# Shaping a minibinder against a Nannocystis carrier domain

Let's begin with a leucine. It comes directly after the serine of an Asp-Ser-Leu motif, on a helix that goes on to display greasy side chains and then acidic ones. This is our site, and our target is a phosphopantetheine attachment site domain from Nannocystis.

Here is the target: MDGIIDNDLILARVRALIAESVRQPAAAIPLDARVDGGELGIDSLGLIKLMVRIEEAFDITMPDLAAPGAAPFGSVREVAALVARQVAARQAGGGQ

And here is our starting binder, a helical protein of 81 residues: SNRRKERVRRWFRLFARLLKEAIDDDDDDDDDEIRILLEAIEWMIEQLDEAEDDDEIDILIQLFEAILELFEEIEERRRRR

A model of the two together, with the target as the first chain:
């Protein structure tokens, strides 16, 4: 186990999952576009569907968006960074 | 596994909150349908707690996907009224 997280592959997969959600090519999805701000046309139901697909694809748990003080989804790049952190936590055996 | 159950339970709870927010308006012809979906998702949370293997969890995920599609159809009707 080399322990290296391939952030470029994670970003590419997250971008592809977002692209599928909005039925556009991955190349059309700007990395700086906000996922949760309406810019990509993703409503609250679409965000739940996207979270489901991400969590199943990476075998992770995204932060609880219902918790007080939870941050909304940010840009595509920021979502990929969050996924990378959760993948790293899973591989490290993450505490509880 | 327990990690998968916790993840799926969180999905169900998030959707239940979305359904509760959808009931909160003053032109409510579709509220009864949304309340039925809310009752279904709450029942599914109970079934998820009792699930013993991945096959049972998979069935609940299939039901969840069907409920998501039904809600999408309800919301589509609301927009076209």
């Amino acid at each position: 186990m080399d322990g290296i997280i391939d952030n470029d592959l994670i970003l590419a997969r997250v971008r592809a999952l977002i692209a599928e959600s909005v039925r556009q090519p991955a190349a059309a999805i700007p990395l700086d576009a906000r996922v949760d701000g309406g810019e990509l046309g993703i409503d609250s139901l679409g965000l739940i569907k996207l979270m489901v697909r991400i969590e199943e694809a990476f075998d992770i748990t995204m932060p609880d968006l219902a918790a007080p003080g939870a941050a909304p989804f940010g840009s595509v790049r920021e979502v990929a960074a969050l996924v990378a952190r959760q993948v790293a936590a899973r591989q490290a055996g993450g505490g509880q | 596994s327990n990690r998968r159950k916790e993840r799926v339970r969180r999905w169900f709870r998030l959707f239940a909150r979305l359904l509760k927010e959808a009931i909160d308006d003053d032109d409510d012809d579709d509220d009864d349908e949304i309340r039925i979906l809310l009752e279904a998702i709450e029942w599914m949370i109970e079934q998820l707690d009792e699930a013993e293997d991945d096959d049972e969890i998979d069935i609940l995920i299939q039901l969840f996907e069907a409920i998501l599609e039904l809600f999408e159809e309800i919301e589509e009707r609301r927009r076209r009224r």

Every structure here is predicted, and every verdict on binding is computed from those structures rather than measured. We compare each variant with the reference, the best design so far. Replaced residues are always the binder's.

## R7M

Arg7, on the binder's first helix, rests against target Glu55 and forms salt bridges with Glu56 and Asp59. Swapping in R7M is predicted to leave an equally good binder, so we keep the reference. Methionine retains the Glu55 contact without the bridges, suggesting that they are dispensable here.

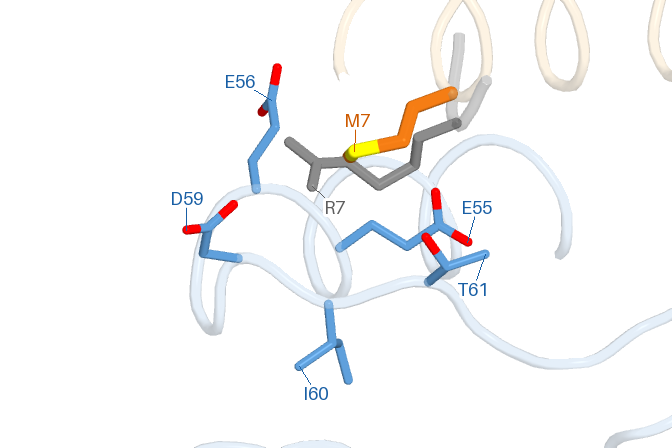
R7M near target Glu55, Glu56 and Asp59, with the old side chain gray, the new one orange and target residues blue. Here and below, any dashes link polar atoms that lie close in one sampled model; the text goes by what most predictions agree on, which may be fewer bonds.

## R7W

Now tryptophan replaces that same arginine beside the target's acids. After R7W, the modelled binder holds on more loosely than the reference. No reliable pose emerges; perhaps a rigid ring cannot fit where a flexible chain can.

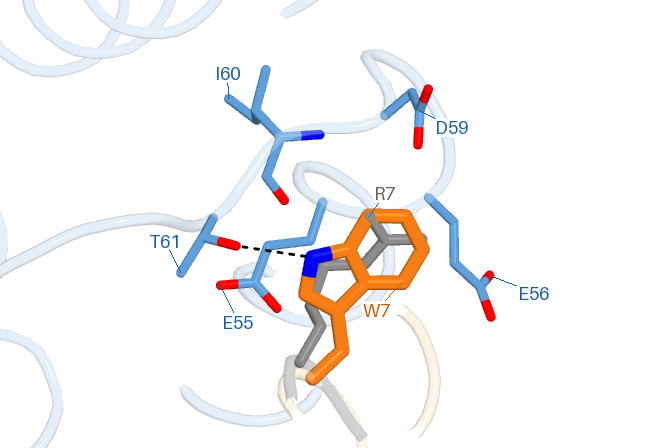
R7W beside target Glu55, Glu56 and Asp59.

## R3H, W11N, R17F and L18F

Arg3 pairs with target Asp59. Trp11 covers Met51, Val52, Glu55 and Glu56, Arg17 meets Ala66, and Leu18 meets Ser44, Leu45 and Ile48. Predicted binding is preserved, and the reference stays. Asn11 keeps the Val52 contact and a hydrogen bond to Glu55, Phe17 finds target Pro68, and His3 and Phe18 disengage. New contacts from Arg7 to target Ile60 may compensate.

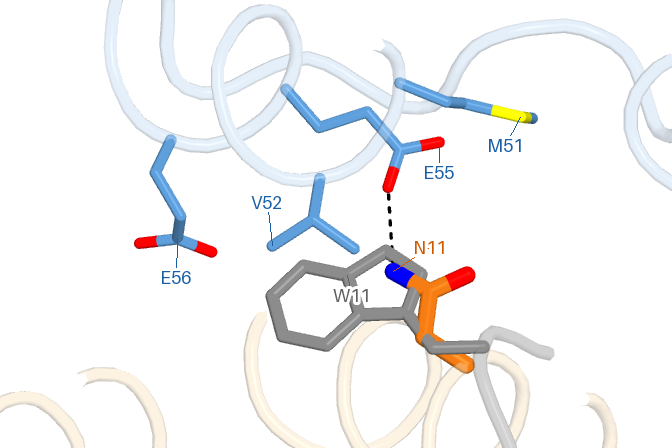
W11N with target Met51, Val52, Glu55 and Glu56.

## R7Y, R17W, L68W and E72A

Besides Arg7 at the acids and Arg17 at Ala66, we change the third helix, where Leu68 touches target Lys49 and Glu72 touches Leu45 and pairs with Lys49. This set produces far looser predicted binding, without a dependable pose. The added rings may crowd the interface, but we cannot single one out.

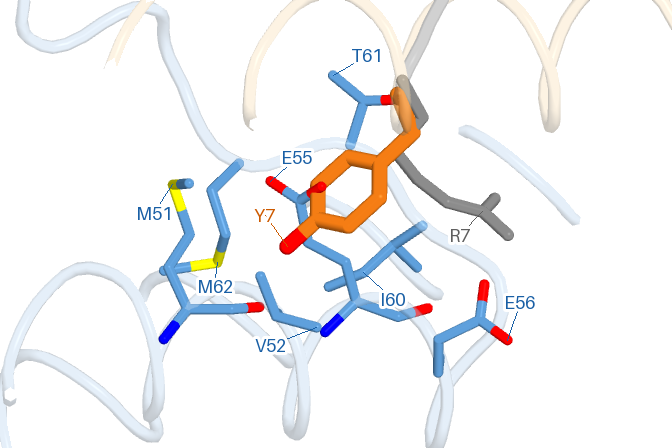
R7Y laid onto the earlier pose, near target Glu55, Glu56 and Ile60.

## R3Q, R4E, R10M and L68I

Arg3, Arg4 and Arg10 pair with target Asp59, Glu56 and Glu55 respectively, while Leu68 leans on Lys49. Swapping in these replacements is expected to leave a much weaker binder. The model cannot place it confidently. Plausibly, stripping positive charge and adding a glutamate suits this acidic patch poorly.

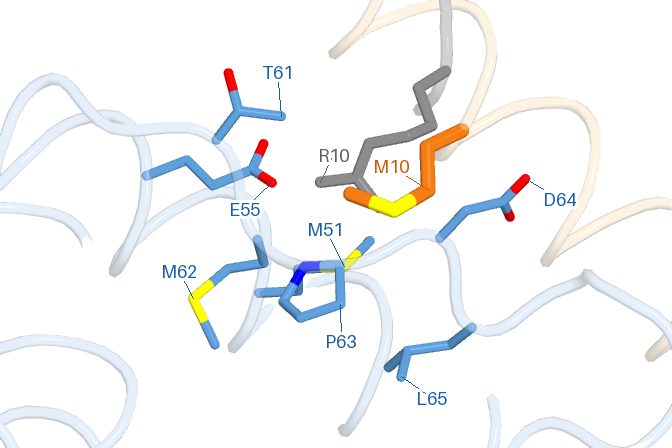
R10M beside target Glu55, Thr61, Met62 and Pro63.

## R4T, F15W, F64L and L68K

Arg4 bridges to target Glu56, Phe15 contacts Leu45 and Ile48, Phe64 grazes Ile48 and Val52, and Leu68 meets Lys49. Afterwards, the binder is predicted to hold on more loosely. It docks differently, with Thr4 skimming the hydrophobic patch, Trp15 brushing Ala66, and positions 64 and 68 disengaged. Lys68 may be repelled by target Lys49.

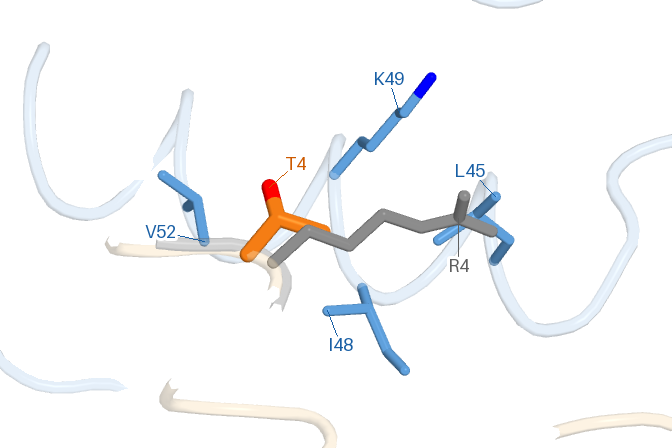
R4T with the old binder laid onto the new pose, near target Leu45, Ile48, Lys49 and Val52.

## E72A

Glu72 lies against target Leu45 and makes a salt bridge with Lys49. Computed binding under E72A is improved, and this becomes our reference. Alanine only grazes Leu45, while Arg7 gains a bridge to Glu55 and Trp11 reaches Ile48. Holding a carboxylate against a leucine may have cost more than the bridge repaid.

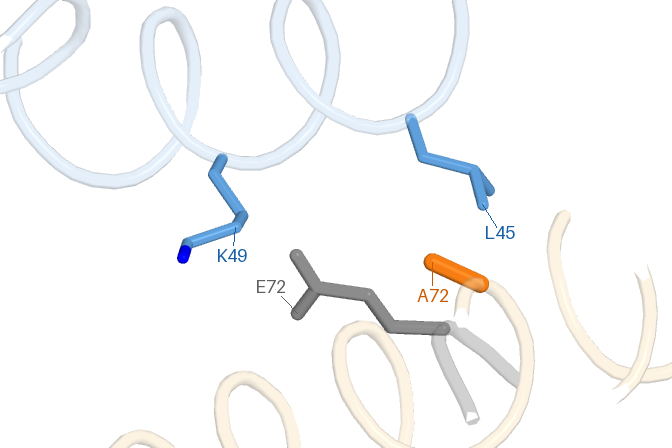
E72A with target Leu45 and Lys49.

## L14I

Leu14 now lightly brushes target Ile48. L14I produces equivalent predicted binding, so we don't carry it forward. Isoleucine makes no lasting contact, while Leu68 picks up Ile48, which may even things out.

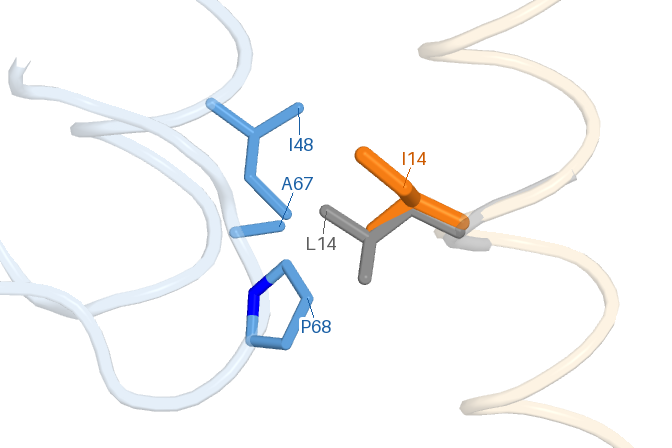
L14I near target Ile48, Ala67 and Pro68.

## V8H and A72F

Val8 just reaches target Glu56, and Ala72 just reaches Leu45. Swapping in this pair leaves a weaker binder in the prediction. Yet His8 hydrogen-bonds to Glu56, and Phe72 spreads over Ser44, Leu45 and Ile48. Arg7, however, loses its Glu55 bridge and its hydrogen bond to Ile60, so the extra bulk may shift the binder unfavorably.

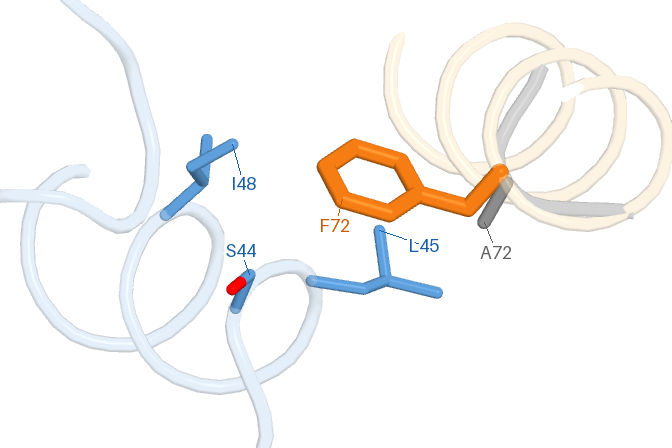
A72F with the old binder laid onto the new pose, beside target Ser44, Leu45 and Ile48.

## F15L and E39A

Phe15 now only skims target Leu45, and Glu39, on the second helix, has no stable target contact. After both replacements, the modelled binder holds on more tightly, giving us a new reference. Neither new residue engages the target, but Leu68 gains Leu45 and Ile48. Perhaps the third helix settles closer, though we cannot credit either replacement alone.

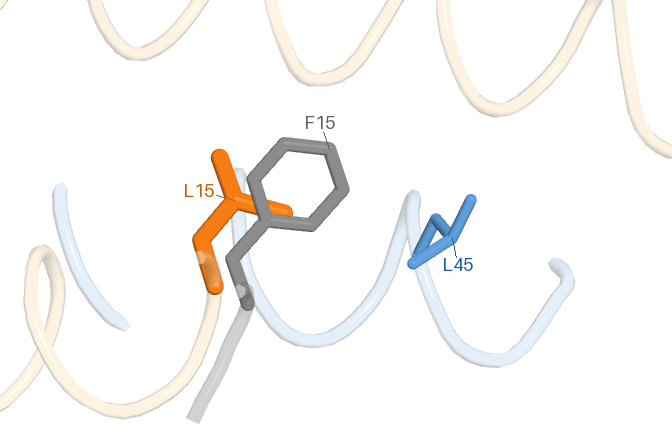
F15L near target Leu45.

## R3E, L14K, I61T and F71R

Arg3 is currently free. Leu14 touches target Ile48 and Ala66, Ile61 touches Glu56, and Phe71 touches Leu45. Predicted binding is severely impaired. Glu3 pairs with target Arg90, but Thr61 lets go and Arg7 loses its bridges to Glu55 and Glu56. Lys14 and Arg71 put charges against Ile48 and Leu45, probably a costly mismatch.

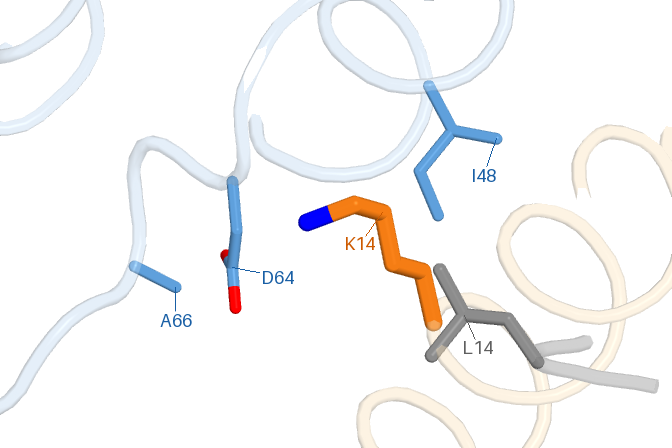
L14K with target Ile48, Asp64 and Ala66.

## W11A, D29E, I61L and E76R

Trp11 spans target Ile48, Met51 and Val52 and hydrogen-bonds to Glu55. Ile61 touches Glu56, while Asp29 and Glu76 make no steady contact. This set produces tighter predicted binding and becomes the reference. Ala11 merely brushes Val52, Leu61 keeps Glu56, and the other two stay clear. The contacts don't explain the gain, but the tryptophan appears dispensable.

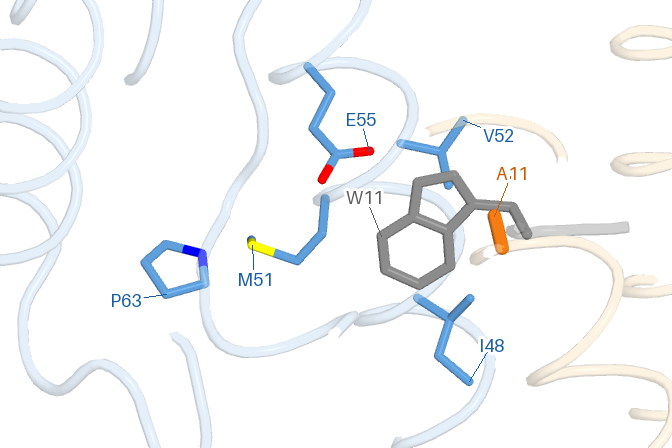
W11A with target Ile48, Met51, Val52 and Glu55.

## R3A, R7M, L14V and A72G

Arg3 now pairs with target Asp59, and Arg7 with Glu56 and Asp59. Leu14 touches Ile48, and Ala72 grazes Leu45. Swapping in this set is predicted to leave a far weaker binder, with no trustworthy pose. R7M alone was tolerated earlier; losing both partners of Asp59 may be too much, and glycine could loosen the third helix.

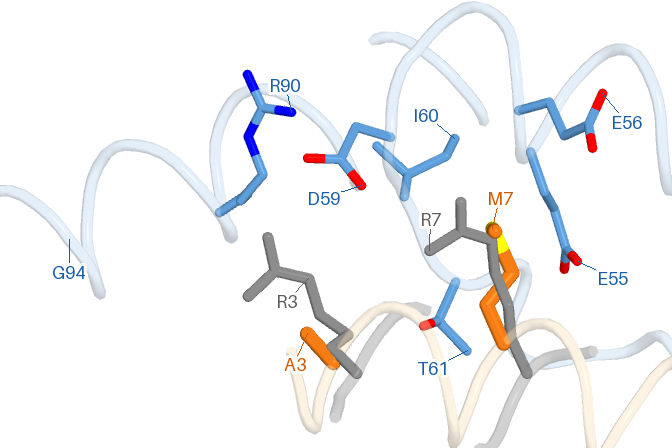
R7M and R3A near target Glu55, Glu56, Asp59 and Arg90.

## L61Y, E65D, E69L and F71Y

On the third helix, Leu61 meets target Glu56, Glu65 touches Lys49 and pairs with Arg53, Glu69 grazes Lys49, and Phe71 meets Leu45. After these replacements, the computed grip is much looser. Tyr61 moves to Val52, Tyr71 keeps Leu45, and Leu69 disengages. Asp65 loses the Arg53 bridge, perhaps because it is too short.

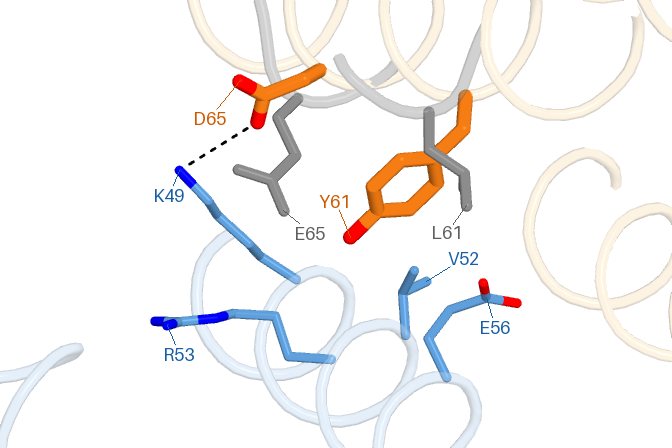
L61Y and E65D with target Lys49, Val52, Arg53 and Glu56.

## R7L, L14G, L68A and F71I

Arg7 engages the target's acids, Leu14 touches Ile48, Leu68 spans Leu45, Ile48 and Lys49, and Phe71 touches Leu45. Predicted binding is greatly impaired, and the pose is uncertain. Shrinking these side chains together probably uncovers the target's hydrophobic patch.

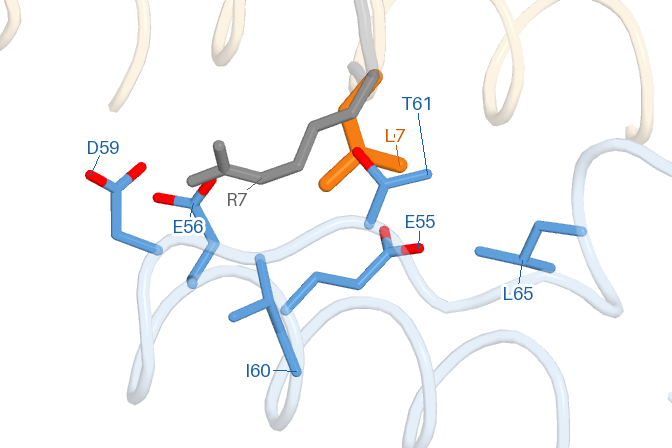
R7L laid onto the earlier pose, near target Glu55, Glu56 and Asp59.

## R10V, A11L, L14N and L68V

Arg10 brushes target Thr61 and Ala66, and Ala11 brushes Val52. Leu14 and Leu68 share Ile48, with Leu68 also on Leu45 and Lys49. This combination produces far looser modelled binding, with no convincing placement. A polar Asn14 and a shorter Val68 may cover Ile48 poorly.

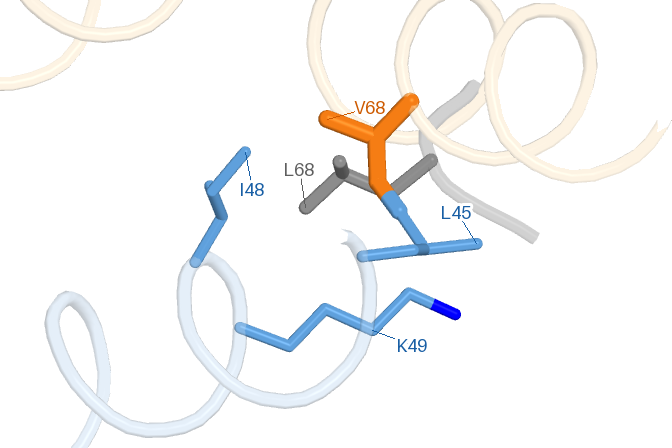
L68V with target Leu45, Ile48 and Lys49.

## R3N and R4H

Arg3 pairs with target Asp59 and lies against Arg90, while Arg4 pairs with Glu56. Swapping in R3N and R4H is expected to leave a much weaker binder. Asn3 only grazes Gln96, and His4 hydrogen-bonds to Glu56. Both salt bridges are gone, and a hydrogen bond seems a poor substitute.

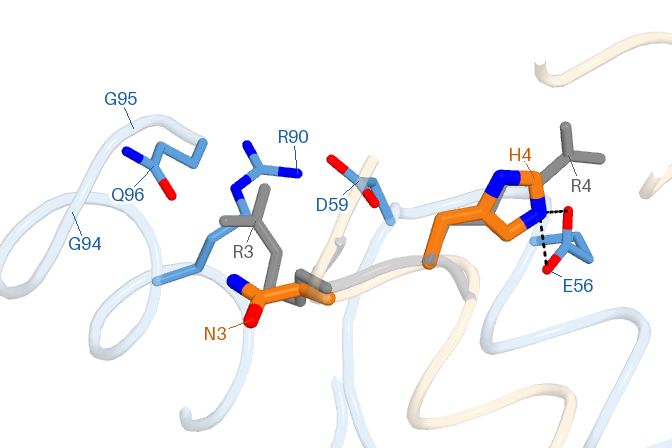
R3N and R4H near target Glu56, Asp59, Arg90 and Gln96.

## The overall best design

Our best design carries E72A, then F15L and E39A, then W11A, D29E, I61L and E76R. It has a confidently modelled interface and is predicted to bind far better than the start.

Here is its sequence: SNRRKERVRRAFRLLARLLKEAIDDDDDEDDDEIRILLAAIEWMIEQLDEAEDDDEIDILLQLFEAILELFAEIERRRRRR

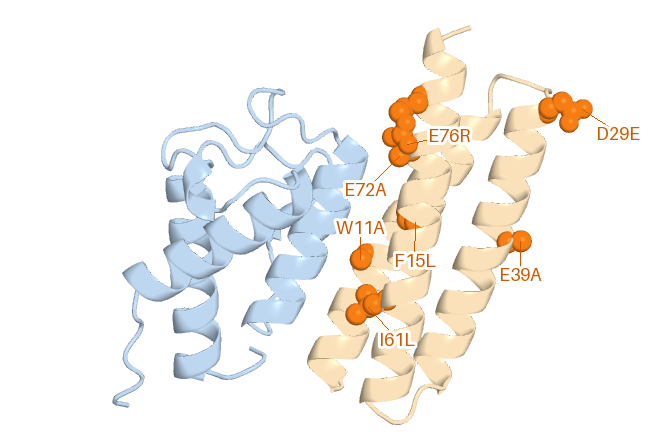
The final complex, with the target pale blue, the binder pale orange and side chains that differ from the start as orange spheres.

## What this target wants

The predictions favor hydrophobic cover for target Leu45, Ile48 and Val52, supplied by binder Leu14, Phe64, Leu68 and Phe71. Every variant that changes Leu68 fares worse, though it is never changed alone.

Beside that patch, they favor long, complementary charges: binder Arg3, Arg4 and Arg7 facing target Glu56 and Asp59, and binder Glu65 reaching Arg53. Arg3 and Arg7 can each give way in some settings, but variants that remove several of these arginines fare much worse.

They also favor alanine at binder position 72 and accept it at 11, so a larger contact is not automatically a better one. What they discourage is a big ring at position 7, charge against the hydrophobic patch, and trimming the leucines that cover it.